Nanobody substitutions against a Streptomyces STAS domain protein

Target, a STAS domain-containing protein from an unclassified Streptomyces: MSRSEGAGEAVVTRPRAAGSVWVIALRGEFDFESSPGVDEAITQALRTDSSPIVFDVTEVGFCDSQLLGSLLRAARERHAGLIGAGSLMRRLTEVTGTGHLLVHYADLDSACAALADGPQRG

Starting binder, a 117-residue nanobody: QVQLQESGGGLVQPGGSLRLSCAASGSISGTYIVGWYRQAPGKQREPVAISFGGGGPHYAEPVKGRFTISRDNAQNKVYLQMNSLKPEDTAVYYCWLFDLRTIEESWGQGTQVTVSS

This is the structural model for those sequences.
């Protein structure tokens, strides 16, 4: 490698309303320094109303243990889903037994359709 | 590959407490997820408590409020405080580590927890 590489810049969008859900998009590589931004976006969505949260992780590269933990914290408070998960996140939800909390959807439309009934059951 | 060794299992009466300890041979910070699984006789191994470092731990429903996972990254140790133990908690408890870079799991040898009068 002719250039040194560090962790990629992590970007977290503010929660955006999309139909009946909040969408929080994440991009880049996530480490312990990225966690406050993720937690802040989640907190904004939780504070606003009880709508489900969809995490768009399509453009997430590497993530450390803190990102998944933050997403699961949100999933314990709201129905939550993932779109765009790569092999790492799919493996993580499988081995940790958390796929029932952070459900994988093919796209935002599928997630919205599945989550439209609201959080009547835990 | 990180090696894991559990201790602290034993026999305890219902309502009692135990603290499990797991020593890791290397760093458990940053790029590792750590946790505890258990396997009761005749059942499949199941997750009990997972520490992600951030966002707080994840607990299986039957143990919420009774078990607490913690970790000491400086000493490379993982703990499971088990309170209000029930006969249904009887199992071999395994320390578990997941390497986020290699997507590989590591397991300890297990420690027996028996909850019986």
């Amino acid at each position: 490698m002719s250039r040194s590489e560090g962790a990629g810049e992590a970007v977290v969008t503010r929660p955006r309303a999309a139909g009946s859900v909040w969408v929080i998009a994440l991009r880049g590589e996530f480490d312990f320094e990225s966690s406050p931004g993720v937690d802040e976006a989640i907190t904004q969505a939780l504070r606003t109303d009880s709508s489900p949260i969809v995490f768009d992780v399509t453009e997430v590269g590497f993530c450390d243990s803190q990102l998944l933990g933050s997403l699961l914290r949100a999933a314990r408070e709201r129905h939550a889903g993932l779109i765009g998960a790569g092999s790492l996140m799919r493996r993580l939800t499988e081995v940790t037994g958390t796929g029932h909390l952070l459900v994988h959807y093919a796209d935002l439309d599928s997630a919205c359709a599945a989550l439209a009934d609201g959080p009547q059951r835990g | 590959q990180v090696q894991l060794q559990e201790s602290g299992g034993g026999l305890v009466q219902p309502g009692g407490s135990l603290r499990l300890s797991c020593a890791a041979s290397g760093s458990i910070s940053g790029t590792y997820i750590v946790g505890w699984y258990r396997q009761a006789p005749g059942k499949q191994r199941e997750p009990v408590a997972i520490s992600f470092g951030g966002g707080g731990p994840h607990y299986a429903e039957p143990v919420k409020g009774r078990f607490t996972i913690s970790r000491d990254n400086a000493q490379n140790k993982v703990y499971l405080q088990m309170n209000s133990l029930k006969p249904e908690d009887t199992a071999v408890y395994y320390c578990w580590l997941f390497d986020l870079r290699t997507i590989e799991e590591s397991w300890g040898q297990g420690t027996q927890v028996t909850v019986s009068s």

The site is a largely helical patch of the target, with hydrophobic L68, L72, L88, L92 and V95 among polar S65, Q66, R76, R91 and T96, and F62 and D64 in an adjoining loop. The nanobody meets it with all three CDRs and framework residue Y37. Numbering is sequential along each chain and follows no antibody scheme.

All structures and binding effects here are model predictions, and experiments could show otherwise. Each step alters the template, meaning the best binder so far, and is compared with it.

Step 1 combines I33K, G54S and I103E, for a large predicted loss. In the template, I33 in CDR1 rests on the target's S65 and L92, I103 in CDR3 lies against its L88 and R91, and G54 in CDR2 only skims the surface. The variant has no reliable pose. Burying a lysine charge beside the target's L92 is a plausible cause, but the substitutions are not tested separately.

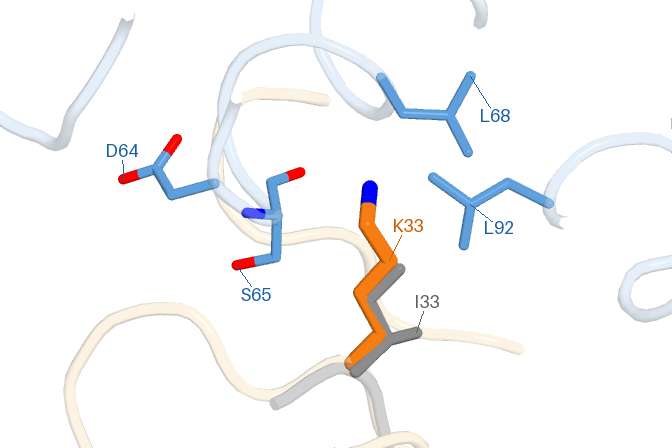
I33K near the target's D64, S65, L68 and L92, with the variant laid onto the template's pose, the old side chain gray, the new one orange and target residues blue. Dashes in these pictures mark polar contacts in a single prediction; the description keeps to bonds found in a majority of the models.

Step 2, with Y32Q, G54S and I103V, leaves predicted binding about level. Binder residue 32 hardly reaches the target's S65 in either form. The new S54 hydrogen bonds to the target's Q66, while binder F52 loses its backbone bond to that residue. The shorter V103 keeps the target's R91 but lets go of L88. These small trades may cancel, and the template stays.

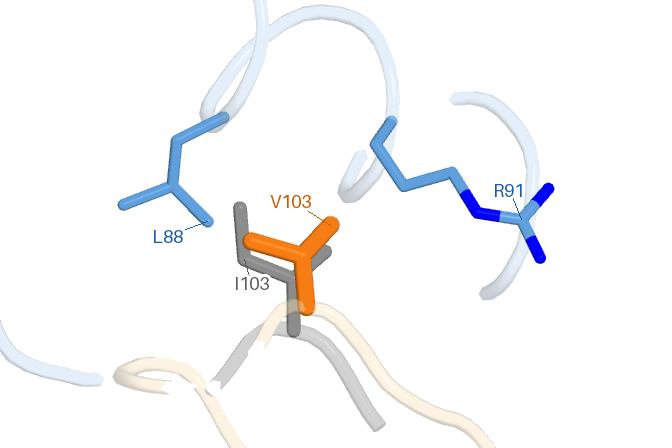
I103V beside the target's L88 and R91.

Step 3 brings in G56P, L100F and I103L, and the predicted loss is large. L100 in CDR3 normally sits among the target's F62, D64, S65 and L92, where a rigid ring may fit poorly. Proline could also distort CDR2 at G56, close to the target's R76. The variant cannot be placed with confidence, so both explanations are inferences.

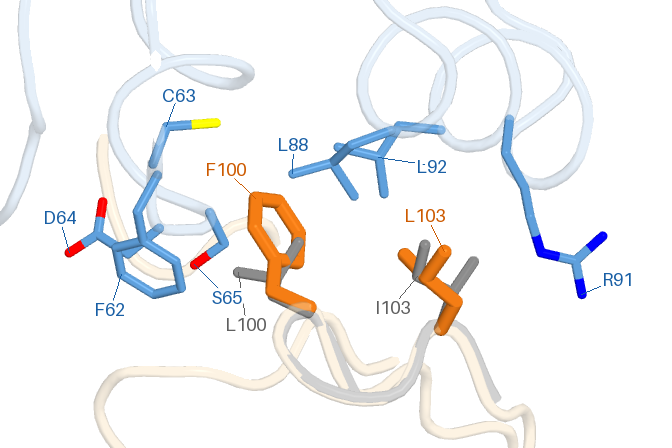
L100F and I103L with the target's F62, D64, S65, L88, R91 and L92.

Step 4 pairs G55D with P57S in CDR2 and makes no real difference to predicted binding. Both original residues hydrogen bond to the target's R76 through their backbones. S57 keeps its bond, as a main-chain contact need not depend on the side chain. D55 loses its bond and merely brushes the target's R73, and binder F52 loses its backbone bond to the target's Q66. The template is unchanged.

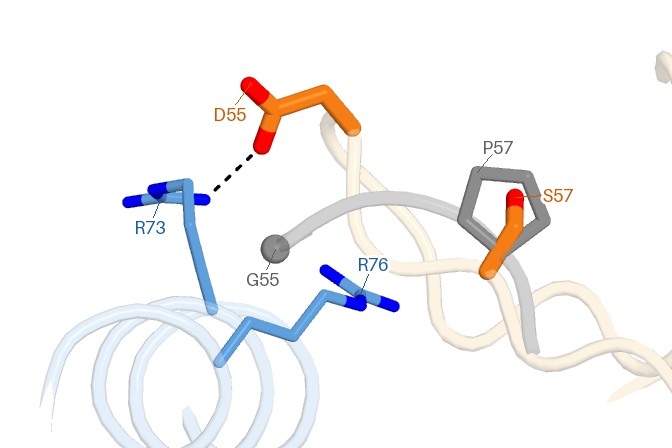
G55D and P57S near the target's R73 and R76, with the old binder laid onto the new pose.

In step 5, Y32F, W96N and L100Y give a large predicted loss. Binder Y32 has little contact to give up, but W96 covers the target's V95, which a small polar asparagine would probably do poorly. Tyrosine also puts a bulky ring where L100 nestles between the target's F62 and L92. No dependable pose emerges to tell these effects apart.

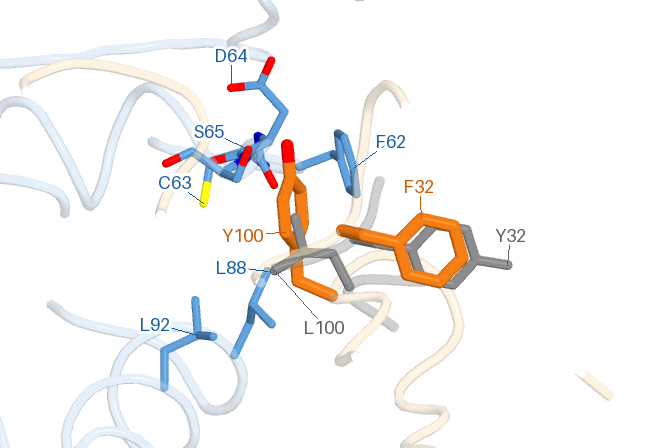
L100Y and Y32F around the target's F62, D64, S65 and L92, with the variant laid onto the template's pose.

Step 6 makes G54N, G55S and L100K, again with a large predicted loss. The glycines lie in the stretch of CDR2 facing the target's Q66, G69 and R76, and replacing them restricts the backbone. Lysine puts a charge where leucine touches the target's F62 and L92, which nearby D64 may not offset. The variant's placement is too uncertain to show new contacts.

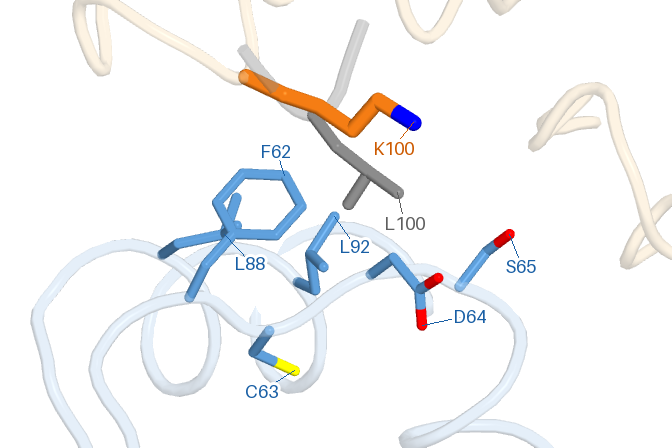
L100K among the target's F62, D64, S65 and L92.

Step 7 consists of I33V, I50M and G54D, and the result is a predicted loss. The shorter V33 only grazes the target's S65 and L92, and M50 in CDR2 largely gives up the isoleucine's contact with target T96. D54 now leans on the target's Q66, but binder G55 loses its bond to target R76 and binder L100 leaves target F62. Looser packing seems to outweigh the added contact.

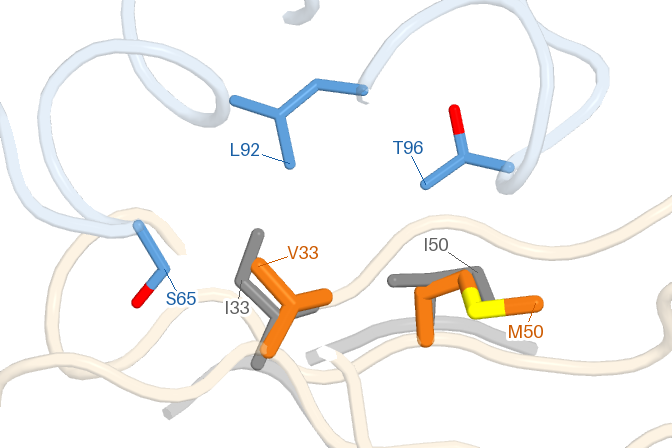
I33V and I50M facing the target's S65, L92 and T96.

With G55T and L100K, step 8 shows a large predicted loss. No trustworthy pose remains to show what becomes of the bond from binder G55 to the target's R76, or of the packing around L100. L100K is shared with step 6, and position 55 accepts aspartate in step 4. Suspicion therefore falls on the lysine, though it is never tested alone.

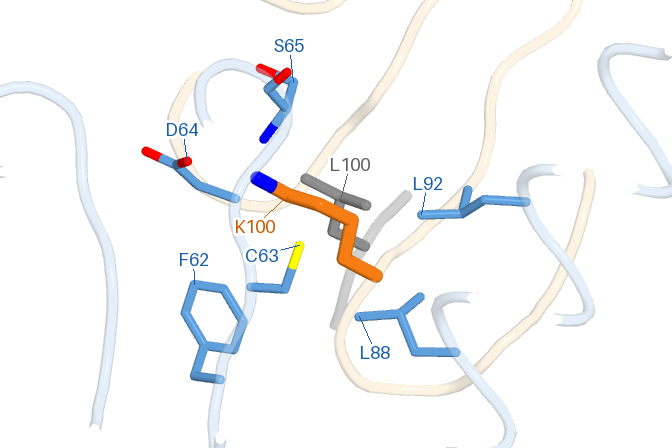
L100K beside the target's F62, D64, S65, L88 and L92.

Step 9 introduces H58Q and I103E and yields a predicted gain. In CDR2, H58 rests on the target's T98, whereas Q58 hydrogen bonds to its R76, a natural partner for an amide oxygen. E103 keeps contact with the target's L88 and bonds to its R91 through the binder backbone. Binder F52 loses its backbone bond to target Q66. The new polar contacts may account for the gain, and both substitutions enter the template. With G54S tolerated in step 2 and I103E here, I33K is the likeliest cause of the loss in step 1.

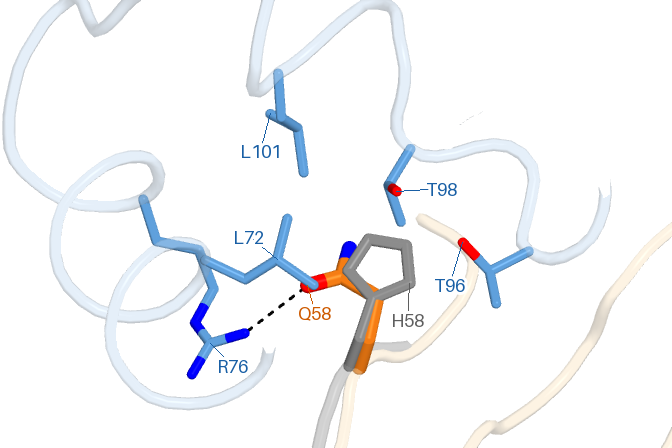
H58Q near the target's L72, R76, T96 and T98.

Step 10 tries F52H, G54E and Q58Y, at a large predicted loss. F52 in CDR2 spreads over the target's S65, L68, G69, L72 and T96, a mostly nonpolar surface that probably suits histidine less well. Tyrosine replaces the amide that bonds to the target's R76, and glutamate adds charge near its Q66. The pose becomes too uncertain to assign the cause.

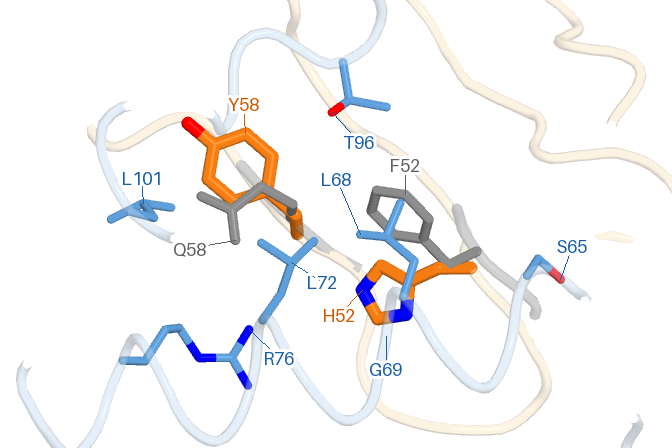
F52H and Q58Y with the target's S65, L68, G69, L72, R76 and T96.

F52Y and Q58D make up step 11, a predicted loss. Y52 keeps the backbone bond to the target's S65 and still covers L68, G69 and L72, but no longer packs against S65 or T96. D58 turns the hydrogen bond with the target's R76 into a salt bridge. That charge pair does not rescue the variant, perhaps because the tyrosine hydroxyl sits poorly on the nonpolar patch.

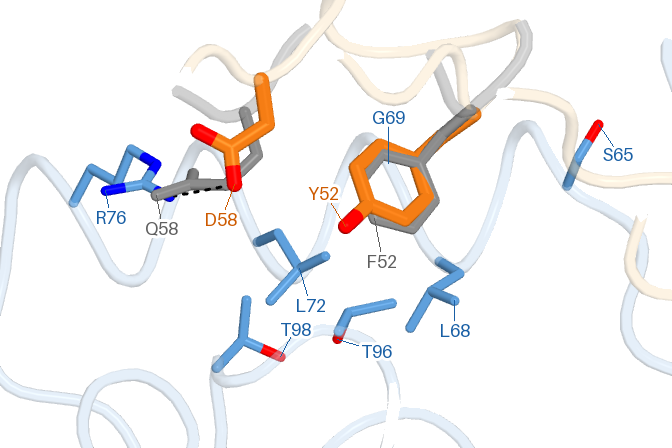
F52Y and Q58D against the target's L68, G69, L72, R76 and T96.

Step 12 combines G54R and L100Y, giving a predicted loss. The nanobody adopts a different pose. R54 leaves the area of the target's Q66 to form salt bridges with its E29 and D31 and lie against its F62. Y100 hydrogen bonds to the target's E29 and touches G61, F62 and L88, abandoning D64, S65 and L92. These attractive contacts replace the original fit instead of adding to it.

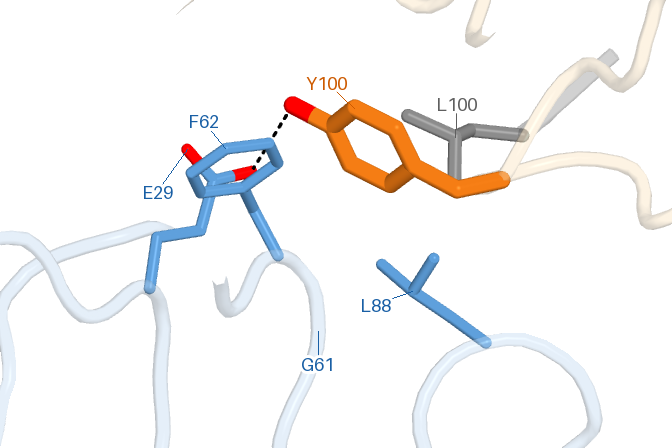
L100Y with the target's E29, G61, F62 and L88, with the old binder laid onto the new pose.

From G30S, I33L and F52I, step 13 obtains a predicted gain. G30 in CDR1 has no stable contact, but S30 hydrogen bonds to the target's D64 and, through its backbone, to S65. L33 keeps the target's S65 and releases L92. The smaller I52 still covers the target's L68, L72 and T96, while giving up S65 and G69.

The surroundings adjust too. Binder G54 gains backbone bonds to the target's Q66 and R73, and binder T31 settles on target F62. Binder Y37 loses its bond to the target's V95 backbone, and binder F98 and L100 leave target L88. Polar anchoring beside a compact hydrophobic contact may explain the gain, and all three substitutions are carried forward.

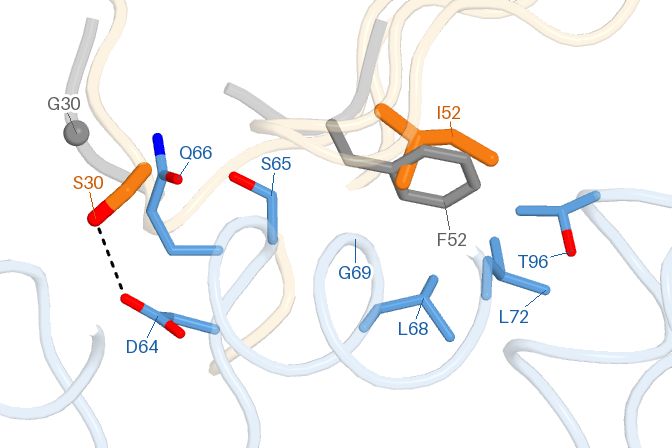
F52I and G30S with the target's D64, S65, L68, L72 and T96.

Step 14 applies G56Q, P57T and D99Q, and a predicted gain follows. Where G56 scarcely reaches the target, Q56 lies along its G69, L72 and R73 and hydrogen bonds to R76. T57 makes a backbone bond to the target's R76, which P57 only grazes in this template. Binder Q58 trades packing on target T98 for a bond to the target's G97 backbone, while binder G54 and G55 lose their bonds to target R73 and R76, respectively.

Position 99 in CDR3 has no lasting contact before or after, so the contacts reveal no role for it. Glutamine's ability to both pack and hydrogen bond at 56 is a likely contributor, and the whole set joins the template.

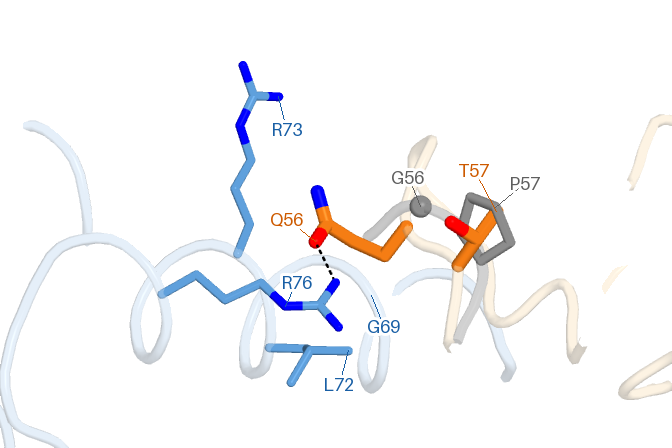
G56Q and P57T along the target's G69, L72, R73 and R76.

Step 15, G53E with Q56H, produces a large predicted loss. E53 presses on the target's S65 and Q66, which glycine only skims. H56 keeps the target's L72 and the bond to R76 but loses G69 and R73. Binder G54 loses its bond to target Q66, and binder T57 and Q58 lose theirs to target R76. The added bulk may push CDR2 out of position.

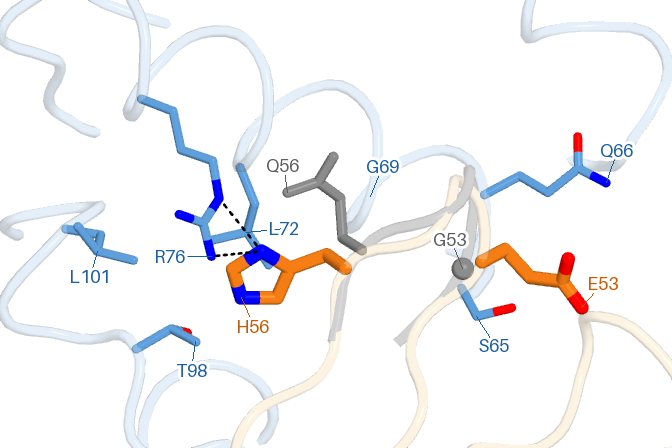
Q56H and G53E near the target's S65, Q66, G69, L72 and R76.

Step 16 makes S30G, I52F and E103L, and the outcome is a large predicted loss. G30 retains a backbone bond to the target's S65 but loses the bond to D64. F52 covers the same target residues as I52, and L103 adds packing on the target's R91 to that on L88. Binder G53 gains a backbone bond to target S65, while binder Q58 loses its bond to target G97. The missing serine hydroxyl may matter, but these modest changes do not fully explain so large a loss.

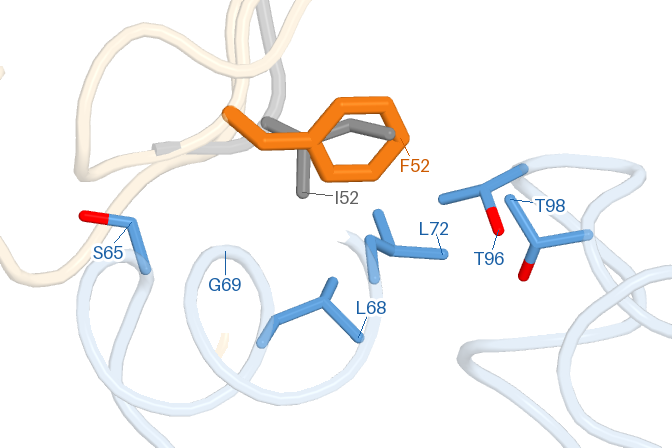
I52F over the target's S65, L68, G69, L72 and T96.

The best design is the template from step 14, carrying G30S, I33L, F52I, G56Q, P57T, H58Q, D99Q and I103E. It shows a large predicted gain over the start, and its interface is modelled with confidence.

Final binder: QVQLQESGGGLVQPGGSLRLSCAASGSISSTYLVGWYRQAPGKQREPVAISIGGGQTQYAEPVKGRFTISRDNAQNKVYLQMNSLKPEDTAVYYCWLFQLRTEEESWGQGTQVTVSS

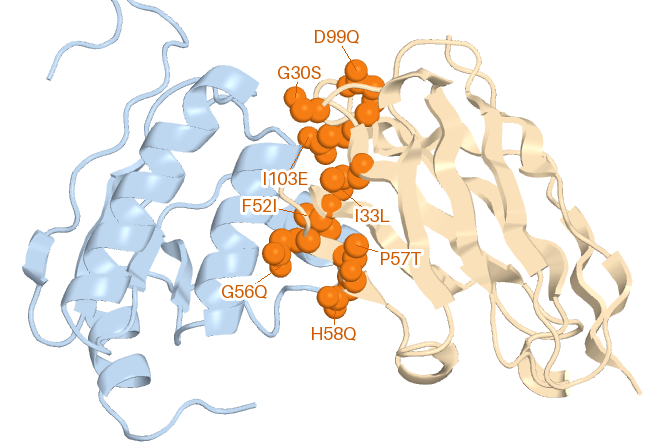
The final complex, with the target pale blue, the binder pale orange and side chains that differ from the start as orange spheres.

The predictions favor a hydrophobic center bordered by neutral hydrogen-bonding groups. The center uses aliphatic binder residues L33, I50 and I52 against the target's S65, L68, L72 and T96, and aromatic W96 and F98 over its R91, L92 and V95. Binder L100 sits between the target's F62 and L92, and every variant with a ring or lysine there is a predicted loss.

At the border, the favored design has a small hydroxyl at binder position 30 for the target's D64, and glutamines at 56 and 58 that join the backbone of 57 around the target's R76. Binder R101 pairs with the target's E29 and, like T31, touches its F62, while glutamate is accepted at binder position 103 beside target L88. The predictions argue against charge or a shorter side chain at binder position 33, polar rings at 52, and long charged side chains at 53 or 54. Because the substitutions come in groups, these preferences are better supported as a combination than one by one.